The binder covers a largely helical surface of Cytochrome c oxidase assembly factor 6 from Saccharomycetales, where aromatic side chains are flanked by arginines, lysines and glutamates. All structures and binding effects described here come from computation, and none is an experimental measurement.

Target sequence: MGFFGLTKDSSSTTDTPEPPNRSQRELCWQSRDIYFQCLDKIEVVNPLDPKHSDKIKKNCSSQDIQFQKDCVASWVKYFKEKRPFDIKKERMLKEAEAQNAEIVQLNGLRK

Starting design, an 86-residue minibinder: NEENLSPEEKEYDKKLLYMFLFTLEYYIDNPIFNEEAGIKMVRIFGKRLPEHVRVALDYLAAKYEDDPETSRFLSILLKVVEEMMQ

Predicted structure:
Amino acid sequence: MGFFGLTKDSSSTTDTPEPPNRSQRELCWQSRDIYFQCLDKIEVVNPLDPKHSDKIKKNCSSQDIQFQKDCVASWVKYFKEKRPFDIKKERMLKEAEAQNAEIVQLNGLRK
Amino acid sequence: NEENLSPEEKEYDKKLLYMFLFTLEYYIDNPIFNEEAGIKMVRIFGKRLPEHVRVALDYLAAKYEDDPETSRFLSILLKVVEEMMQ
């Protein structure tokens, strides 16, 4: 199973039974960010959507391979599944904050 | 949690979980957070999506490992979901 909160099952890896240390986690997050930056360039929000499979393979396969090597499988799945939600929510939050700031500024003018 | 959730029902549960996790991280970065509410939400999502909750909390605990108060709180949430998985 992986480092993060569980004892390691014999099927998770054969080479590294010990849990990932801090450097391994930071490498995982760096590789994730490089892969996601590649997805940003080709304008793919959901990397798990089969419609994008060929485009990702053509343009971002090396980054995806490195990401999967550097991170435990459960985190790879989690980050990929969460990406579309994070992008949508960040956009919604920015829109809501811009609207709220406009209302506050109008109230402050008291016109 | 329904036994044979449709793919759409599973996707809906994941959306709710990710909304909770996004909200949790937002409140960690801001001054006020309700520990009791966090535990309740972990119990709600841990009943239906325990592995997703655990994986997400493992990530957050690693992310905030240098913040002792946040790390302690996330450890409490992790214990809740781990107990539900036993």

Each step makes one mutation in the parent, meaning the best binder so far.

Step 1. Ala56, in binder helix 3, rests against target Tyr78. What does Ala56Ile do?

Result: It is predicted to be severely damaging, and the binder can no longer be placed reliably on the target. The branched side chain probably needs more room than the tyrosine leaves.

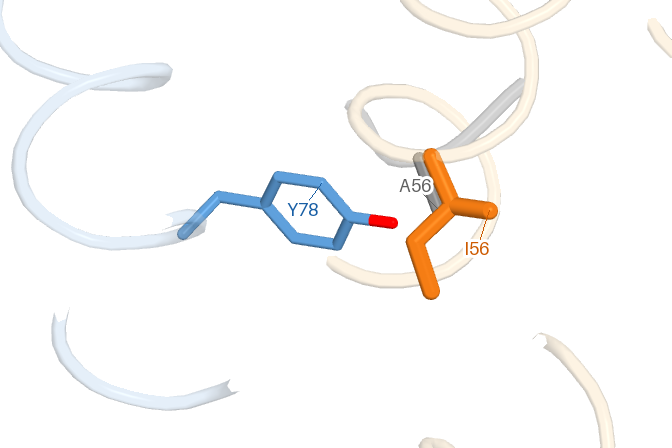
Ala56Ile is overlaid on the parent's pose near target Tyr78, with the old side chain gray, the new one orange and the target residue blue. Here and below, any dashes link polar atoms that lie close in one sampled model; the discussion ignores those that don't recur across predictions.

Step 2. Glu51, in binder helix 3, has no lasting contact with the target. What follows from shortening it with Glu51Asp?

Result: Predicted binding is essentially unchanged, and the parent stays. Aspartate keeps the charge and likewise finds no steady partner.

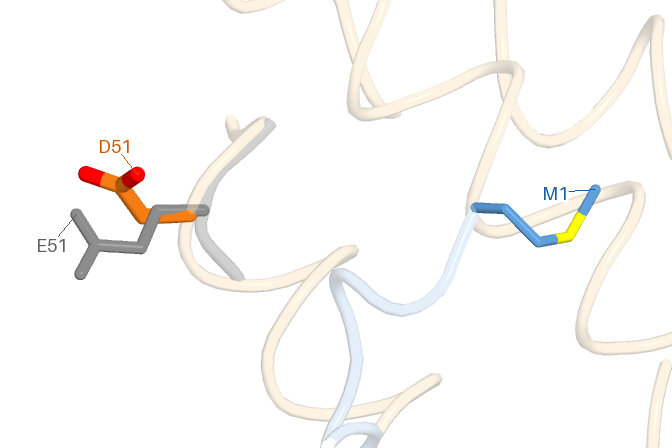
Glu51Asp is shown with target Met1.

Step 3. How does Ala56Leu fare in place of the methyl group that meets target Tyr78?

Result: The modelled interface deteriorates sharply, leaving no dependable binding orientation. Moving the branch farther from the backbone is no remedy, which suggests that bulk is the problem.

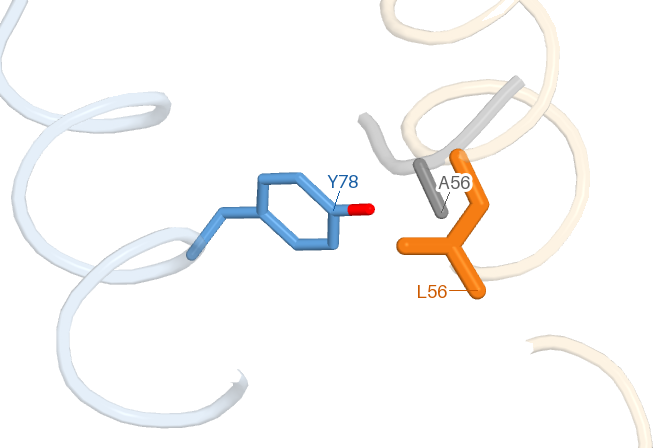
Ala56Leu is shown with target Tyr78.

Step 4. Ala62, in binder helix 3, sits against target Arg25, Trp29 and Trp75. What is the effect of Ala62Glu?

Result: It is expected to reduce affinity. Glu62 forms a salt bridge with target Arg25, and binder Asp58 gains a hydrogen bond to target Trp75, but position 62 loses its packing on Trp29. A small nonpolar group may suit the tryptophans better than a charge that is costly to strip of water.

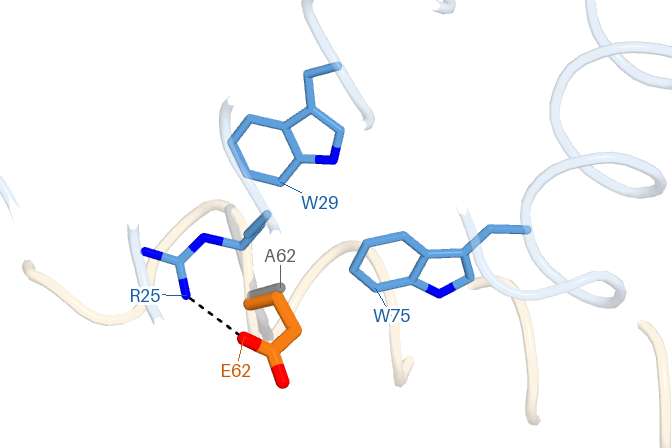
Ala62Glu is shown with target Arg25, Trp29 and Trp75, with the parent overlaid on the new pose.

Step 5. Binder loop residue Glu65 lies along target Arg22 and makes salt bridges to both Arg22 and Arg25. What happens with Glu65Asn?

Result: Predicted binding is greatly reduced. The shorter, neutral asparagine only grazes target Arg25. Binder Tyr18 and Tyr59 lose their hydrogen bonds to the target, although Asp58 gains one. Losing the charge pairing with two arginines is the likely main cost.

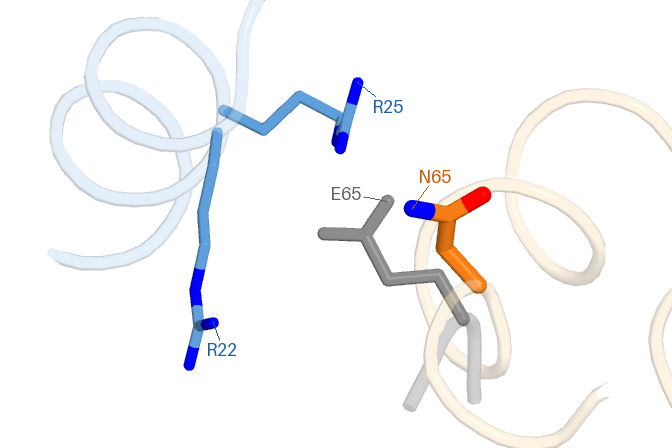
Glu65Asn is shown with target Arg22 and Arg25.

Step 6. Tyr59, in binder helix 3, nestles among target Trp29, Trp75, Tyr78 and Phe79 and hydrogen-bonds to Arg32. How does Tyr59Leu compare?

Result: The modelled interface deteriorates. Leucine keeps three aromatic partners but loses target Trp29 and Arg32. The binder shifts, and its Tyr18 and Ala62 each lose an interaction. Hydrophobic contact alone seems insufficient here.

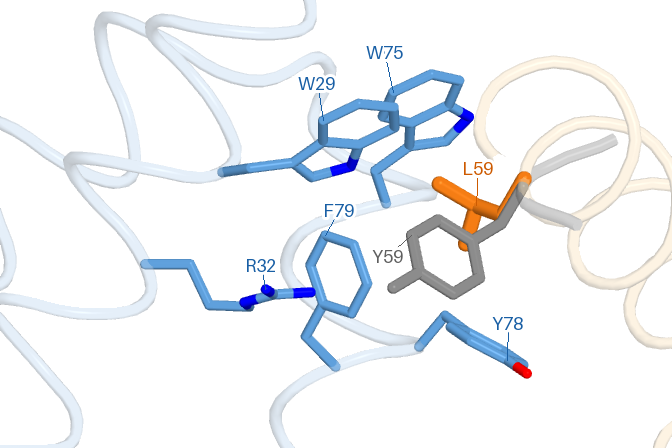
Tyr59Leu is shown with target Trp29, Arg32, Trp75, Tyr78 and Phe79.

Step 7. Binder loop residue Asp66 forms a salt bridge with target Arg22. What does Asp66Val do?

Result: It is expected to reduce affinity substantially. Valine makes only glancing contact with the arginine and cannot pair with its charge, so this second loop acid appears important too.

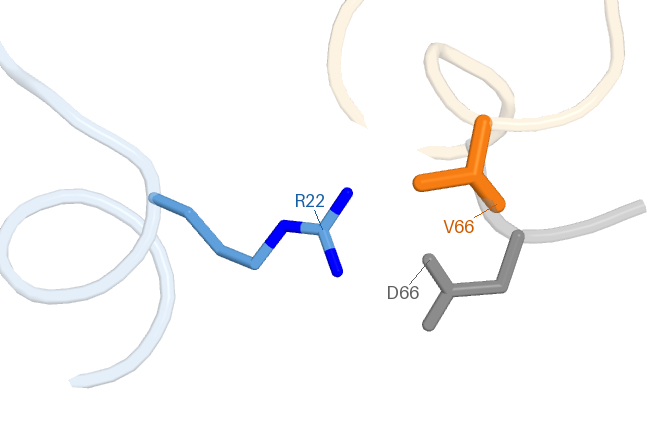
Asp66Val is shown with target Arg22.

Step 8. Tyr18, in binder helix 1, contacts target Tyr78, Glu81, Lys82 and Phe85, with a hydrogen bond to Glu81. What comes of Tyr18Met?

Result: It is predicted to be tolerated, but is not carried forward. Methionine retains only target Phe85, which binder Met19 lets go as the binder moves. New contacts may compensate: binder Leu21 meets target Lys82, and binder Asp58 hydrogen-bonds to target Trp75.

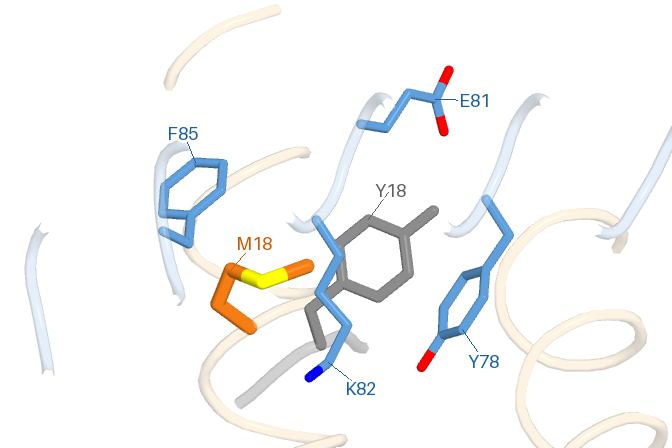
Tyr18Met is shown with target Tyr78, Glu81, Lys82 and Phe85.

Step 9. Asp58, in binder helix 3, leans on target Phe4. What follows from lengthening it with Asp58Glu?

Result: Predicted binding is improved, and this variant becomes the parent. Glu58 leaves target Phe4 and just brushes Trp75, while binder Tyr18 loses its packing on target Tyr78 and its hydrogen bond to Glu81. These contacts do not explain the gain.

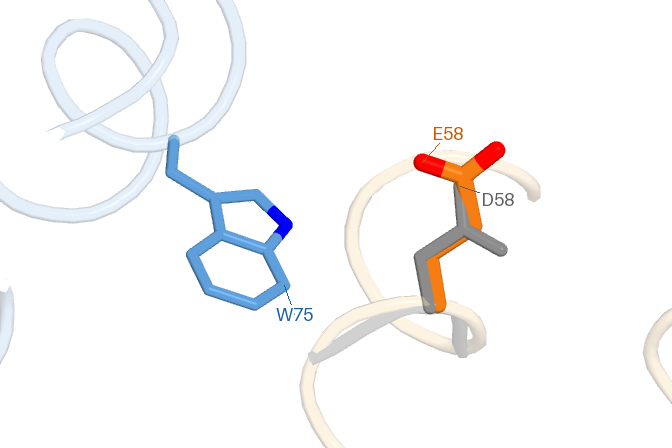
Asp58Glu is shown with target Trp75, with the earlier binder overlaid on the new pose.

Step 10. Binder Tyr59 still touches target Trp29, Trp75, Tyr78 and Phe79 and hydrogen-bonds to Arg32. How does Tyr59Glu fare?

Result: It is predicted to be advantageous and joins Asp58Glu in the parent. Glu59 hydrogen-bonds to target Trp29 and lies against the other three rings, though the Arg32 bond is gone. Binder Glu58 gains a hydrogen bond to target Trp75. Each tryptophan offers a ring NH donor, and supplying acceptors for both plausibly accounts for the benefit.

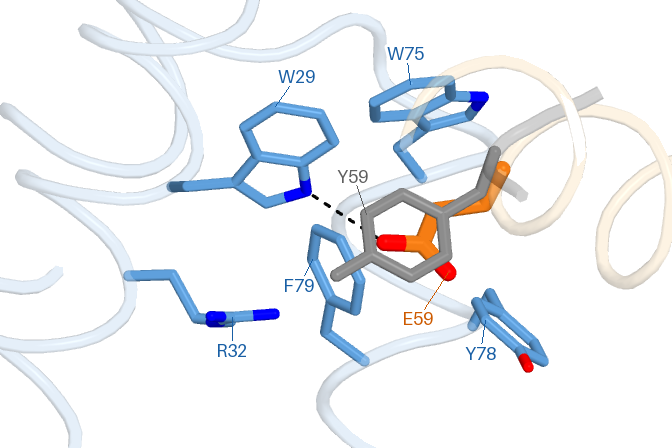
Tyr59Glu is shown with target Trp29, Arg32, Trp75, Tyr78 and Phe79.

Step 11. Phe22, in binder helix 1, presses against target Phe85 and Lys89. What is the effect of Phe22Gln?

Result: The modelled interface deteriorates markedly. Glutamine finds no steady partner and the binder shifts, separating its Lys14 from target Glu81 and its Met19 from target Phe85. The phenyl ring probably anchors this helix through nonpolar contact that an amide cannot supply.

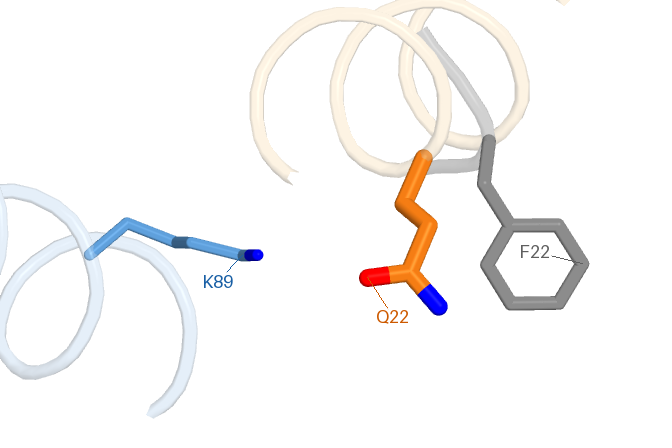
Phe22Gln is shown with target Lys89, with the parent overlaid on the new pose.

Step 12. Pro31 lies in a binder loop and makes no persistent contact with the target. What does Pro31Gln do?

Result: It is expected to enhance affinity and is added to the parent. Gln31 has no steady partner either, so contacts offer no explanation. Releasing proline's backbone constraint might help indirectly.

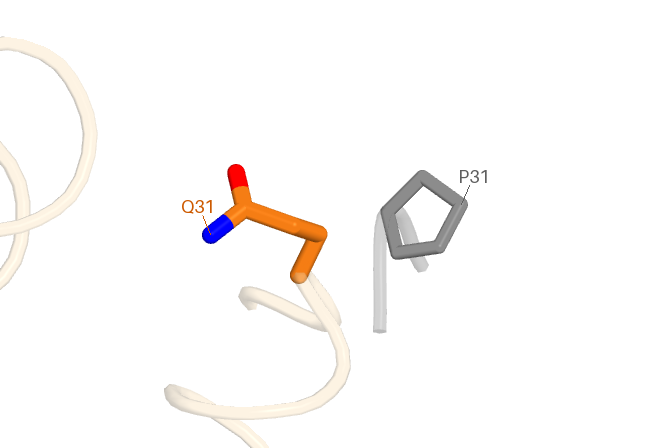
Pro31Gln is shown with the earlier binder overlaid on the new pose and no target residue near enough to draw.

Step 13. Lys63, in binder helix 3, skims target Trp29. What happens with Lys63Leu?

Result: Predicted binding is strongly reduced. Leucine packs against target Arg25 and Trp29, with a backbone hydrogen bond to Arg25, and the binder repositions. Its Leu21, Phe22 and Glu25 gain contacts, but its Tyr18 loses packing on target Lys82, as does its Glu65 on target Arg22. The added contacts may come at the price of a poorer overall fit.

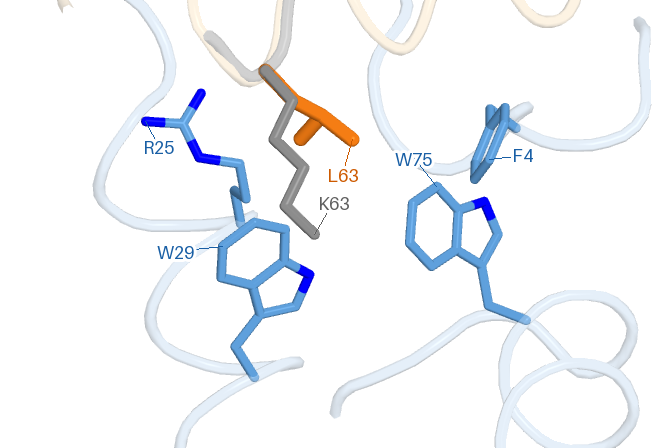
Lys63Leu is shown with target Phe4, Arg25, Trp29 and Trp75, with the parent overlaid on the new pose.

Step 14. What if Lys63Glu reverses the charge of that same side chain at the edge of target Trp29?

Result: Predicted binding is about the same, and the parent stays. Glu63 also only skims the tryptophan. The binder moves, trading a salt bridge from its Lys14 to target Glu81 for one from its Glu2 to target Lys77, and contacts around binder Tyr18 rearrange. A positive charge at position 63 seems unnecessary.

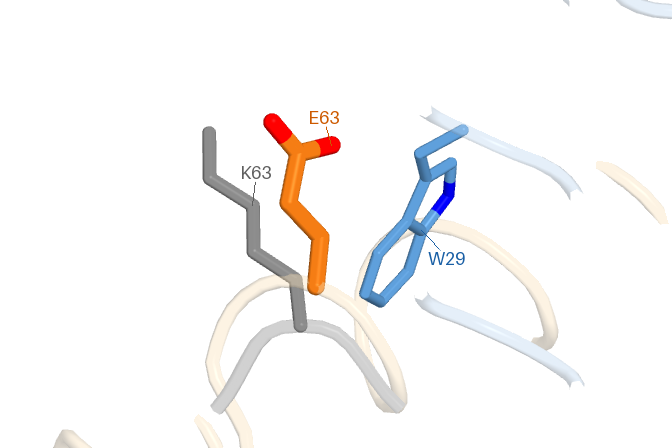
Lys63Glu is shown with target Trp29.

Step 15. In the current parent, Phe22 rests on target Lys89 and Leu93. How does Phe22Asn compare?

Result: It is predicted to be highly damaging, with no trustworthy placement of the binder. As with glutamine, a polar amide seems a poor match for the target's leucine and the hydrocarbon stem of its lysine.

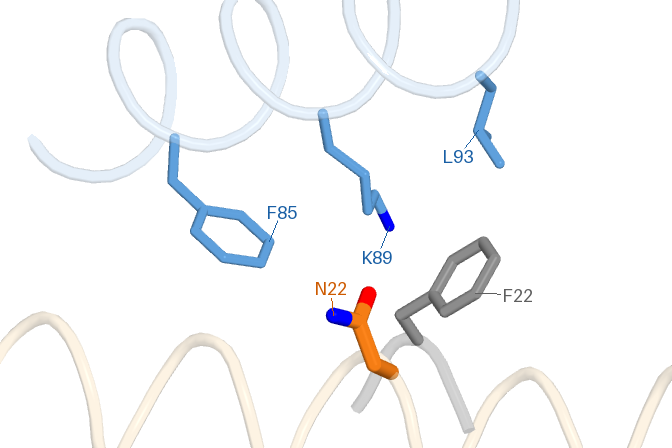
Phe22Asn is overlaid on the parent's pose with target Phe85, Lys89 and Leu93.

Step 16. Binder Glu59 hydrogen-bonds to target Trp29 and contacts Trp75, Tyr78 and Phe79. What comes of Glu59His?

Result: It is predicted to be tolerated, and the parent keeps glutamate. Histidine preserves the hydrogen bond and packs against all four aromatic residues, suggesting that hydrogen bonding matters more here than negative charge.

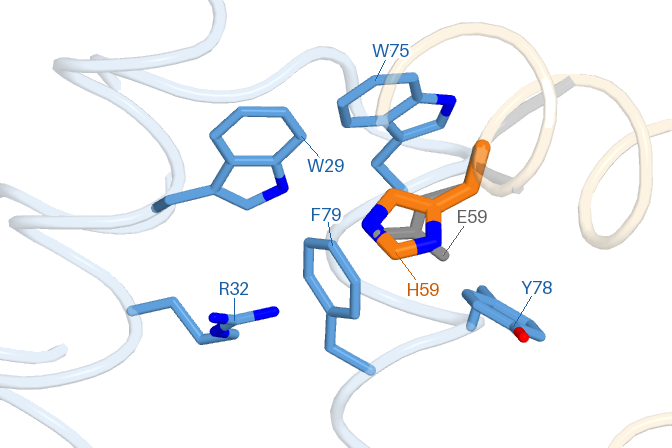
Glu59His is shown with target Trp29, Arg32, Trp75, Tyr78 and Phe79, with the parent overlaid on the new pose.

Step 17. Binder Tyr18 now lies against target Glu81, Lys82 and Phe85. What follows when Tyr18Phe removes its hydroxyl?

Result: Predicted binding is effectively unchanged, and tyrosine stays. Phenylalanine holds the same partners and adds target Tyr78. The hydroxyl makes no hydrogen bond to the target in this parent, which may be why it is dispensable.

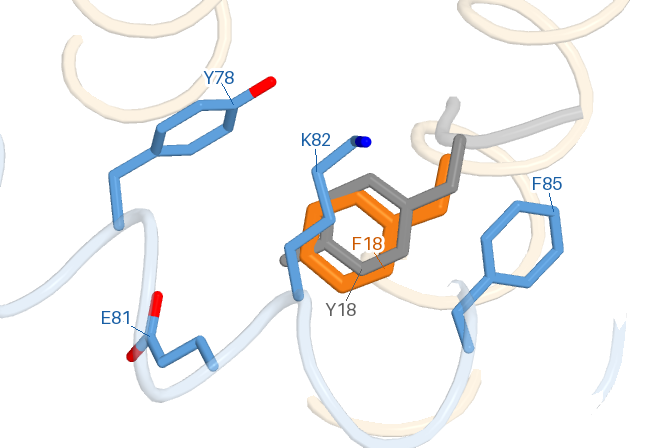
Tyr18Phe is shown with target Tyr78, Glu81, Lys82 and Phe85.

Step 18. Binder Ala56 still sits against target Tyr78. What does an aromatic ring do there, in Ala56Tyr?

Result: The modelled interface deteriorates severely. Tyr56 touches target Tyr78, but the binder is displaced, and its Tyr18 and Met19 lose packing on target Glu81 and Phe85, respectively. Together with isoleucine and leucine, this points to a tight size limit.

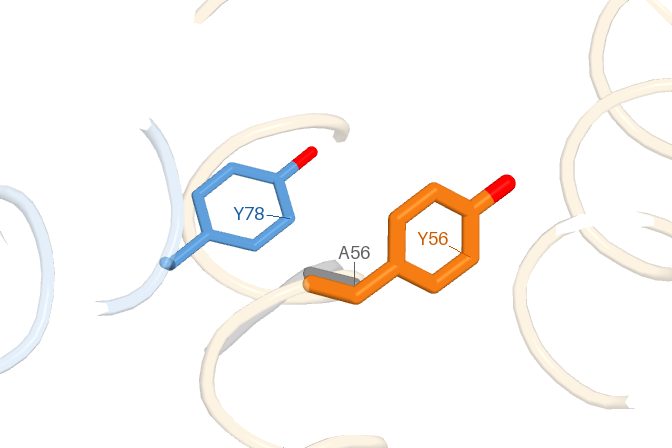
Ala56Tyr is shown with target Tyr78.

Step 19. How does Glu59Met fare in place of the acid that hydrogen-bonds to target Trp29 and touches Trp75, Tyr78 and Phe79?

Result: It is expected to reduce affinity greatly. Methionine keeps the packing but loses the hydrogen bond, and the binder shifts, parting its Tyr18 from target Glu81. Like leucine, it probably lacks the polar group that tyrosine, glutamate and histidine each provide.

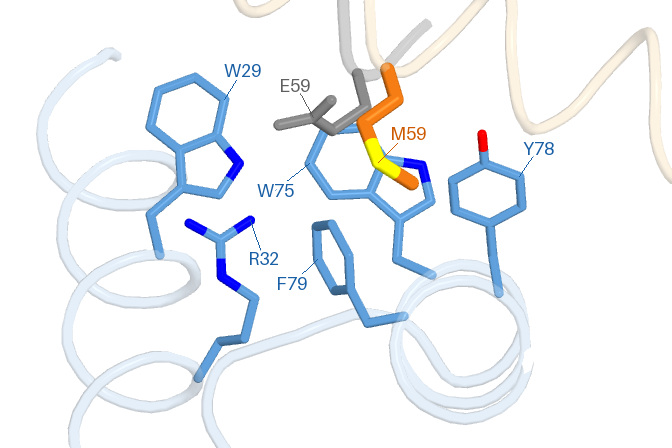
Glu59Met is shown with target Trp29, Arg32, Trp75, Tyr78 and Phe79.

The best design overall is Pro31Gln + Asp58Glu + Tyr59Glu. Its predicted binding is greatly improved over the start, and its interface is modelled with confidence.

Final sequence: NEENLSPEEKEYDKKLLYMFLFTLEYYIDNQIFNEEAGIKMVRIFGKRLPEHVRVALEELAAKYEDDPETSRFLSILLKVVEEMMQ

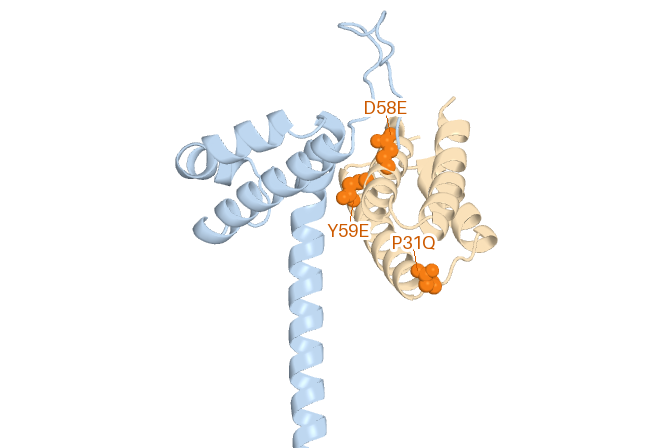
The final complex is shown with the target pale blue, the binder pale orange and the side chains that differ from the start as orange spheres.

Against this target, the predictions favor a binder whose helix 3 fits closely to the aromatic patch. That means small alanines at 56 and 62, and a residue at 59 that both packs and hydrogen-bonds, preferably glutamate or histidine facing target Trp29. They also favor loop acids at 65 and 66 opposite target Arg22 and Arg25, and a nonpolar ring at 22 against target Lys89 and Leu93. Binder position 18 is more forgiving, accepting tyrosine, phenylalanine or methionine, while Glu58 and Gln31 are preferred for less clear reasons.

The predictions argue against bulk at binder position 56, glutamate at 62, purely hydrophobic side chains at 59, amides at 22, leucine at 63 and the loss of either loop charge.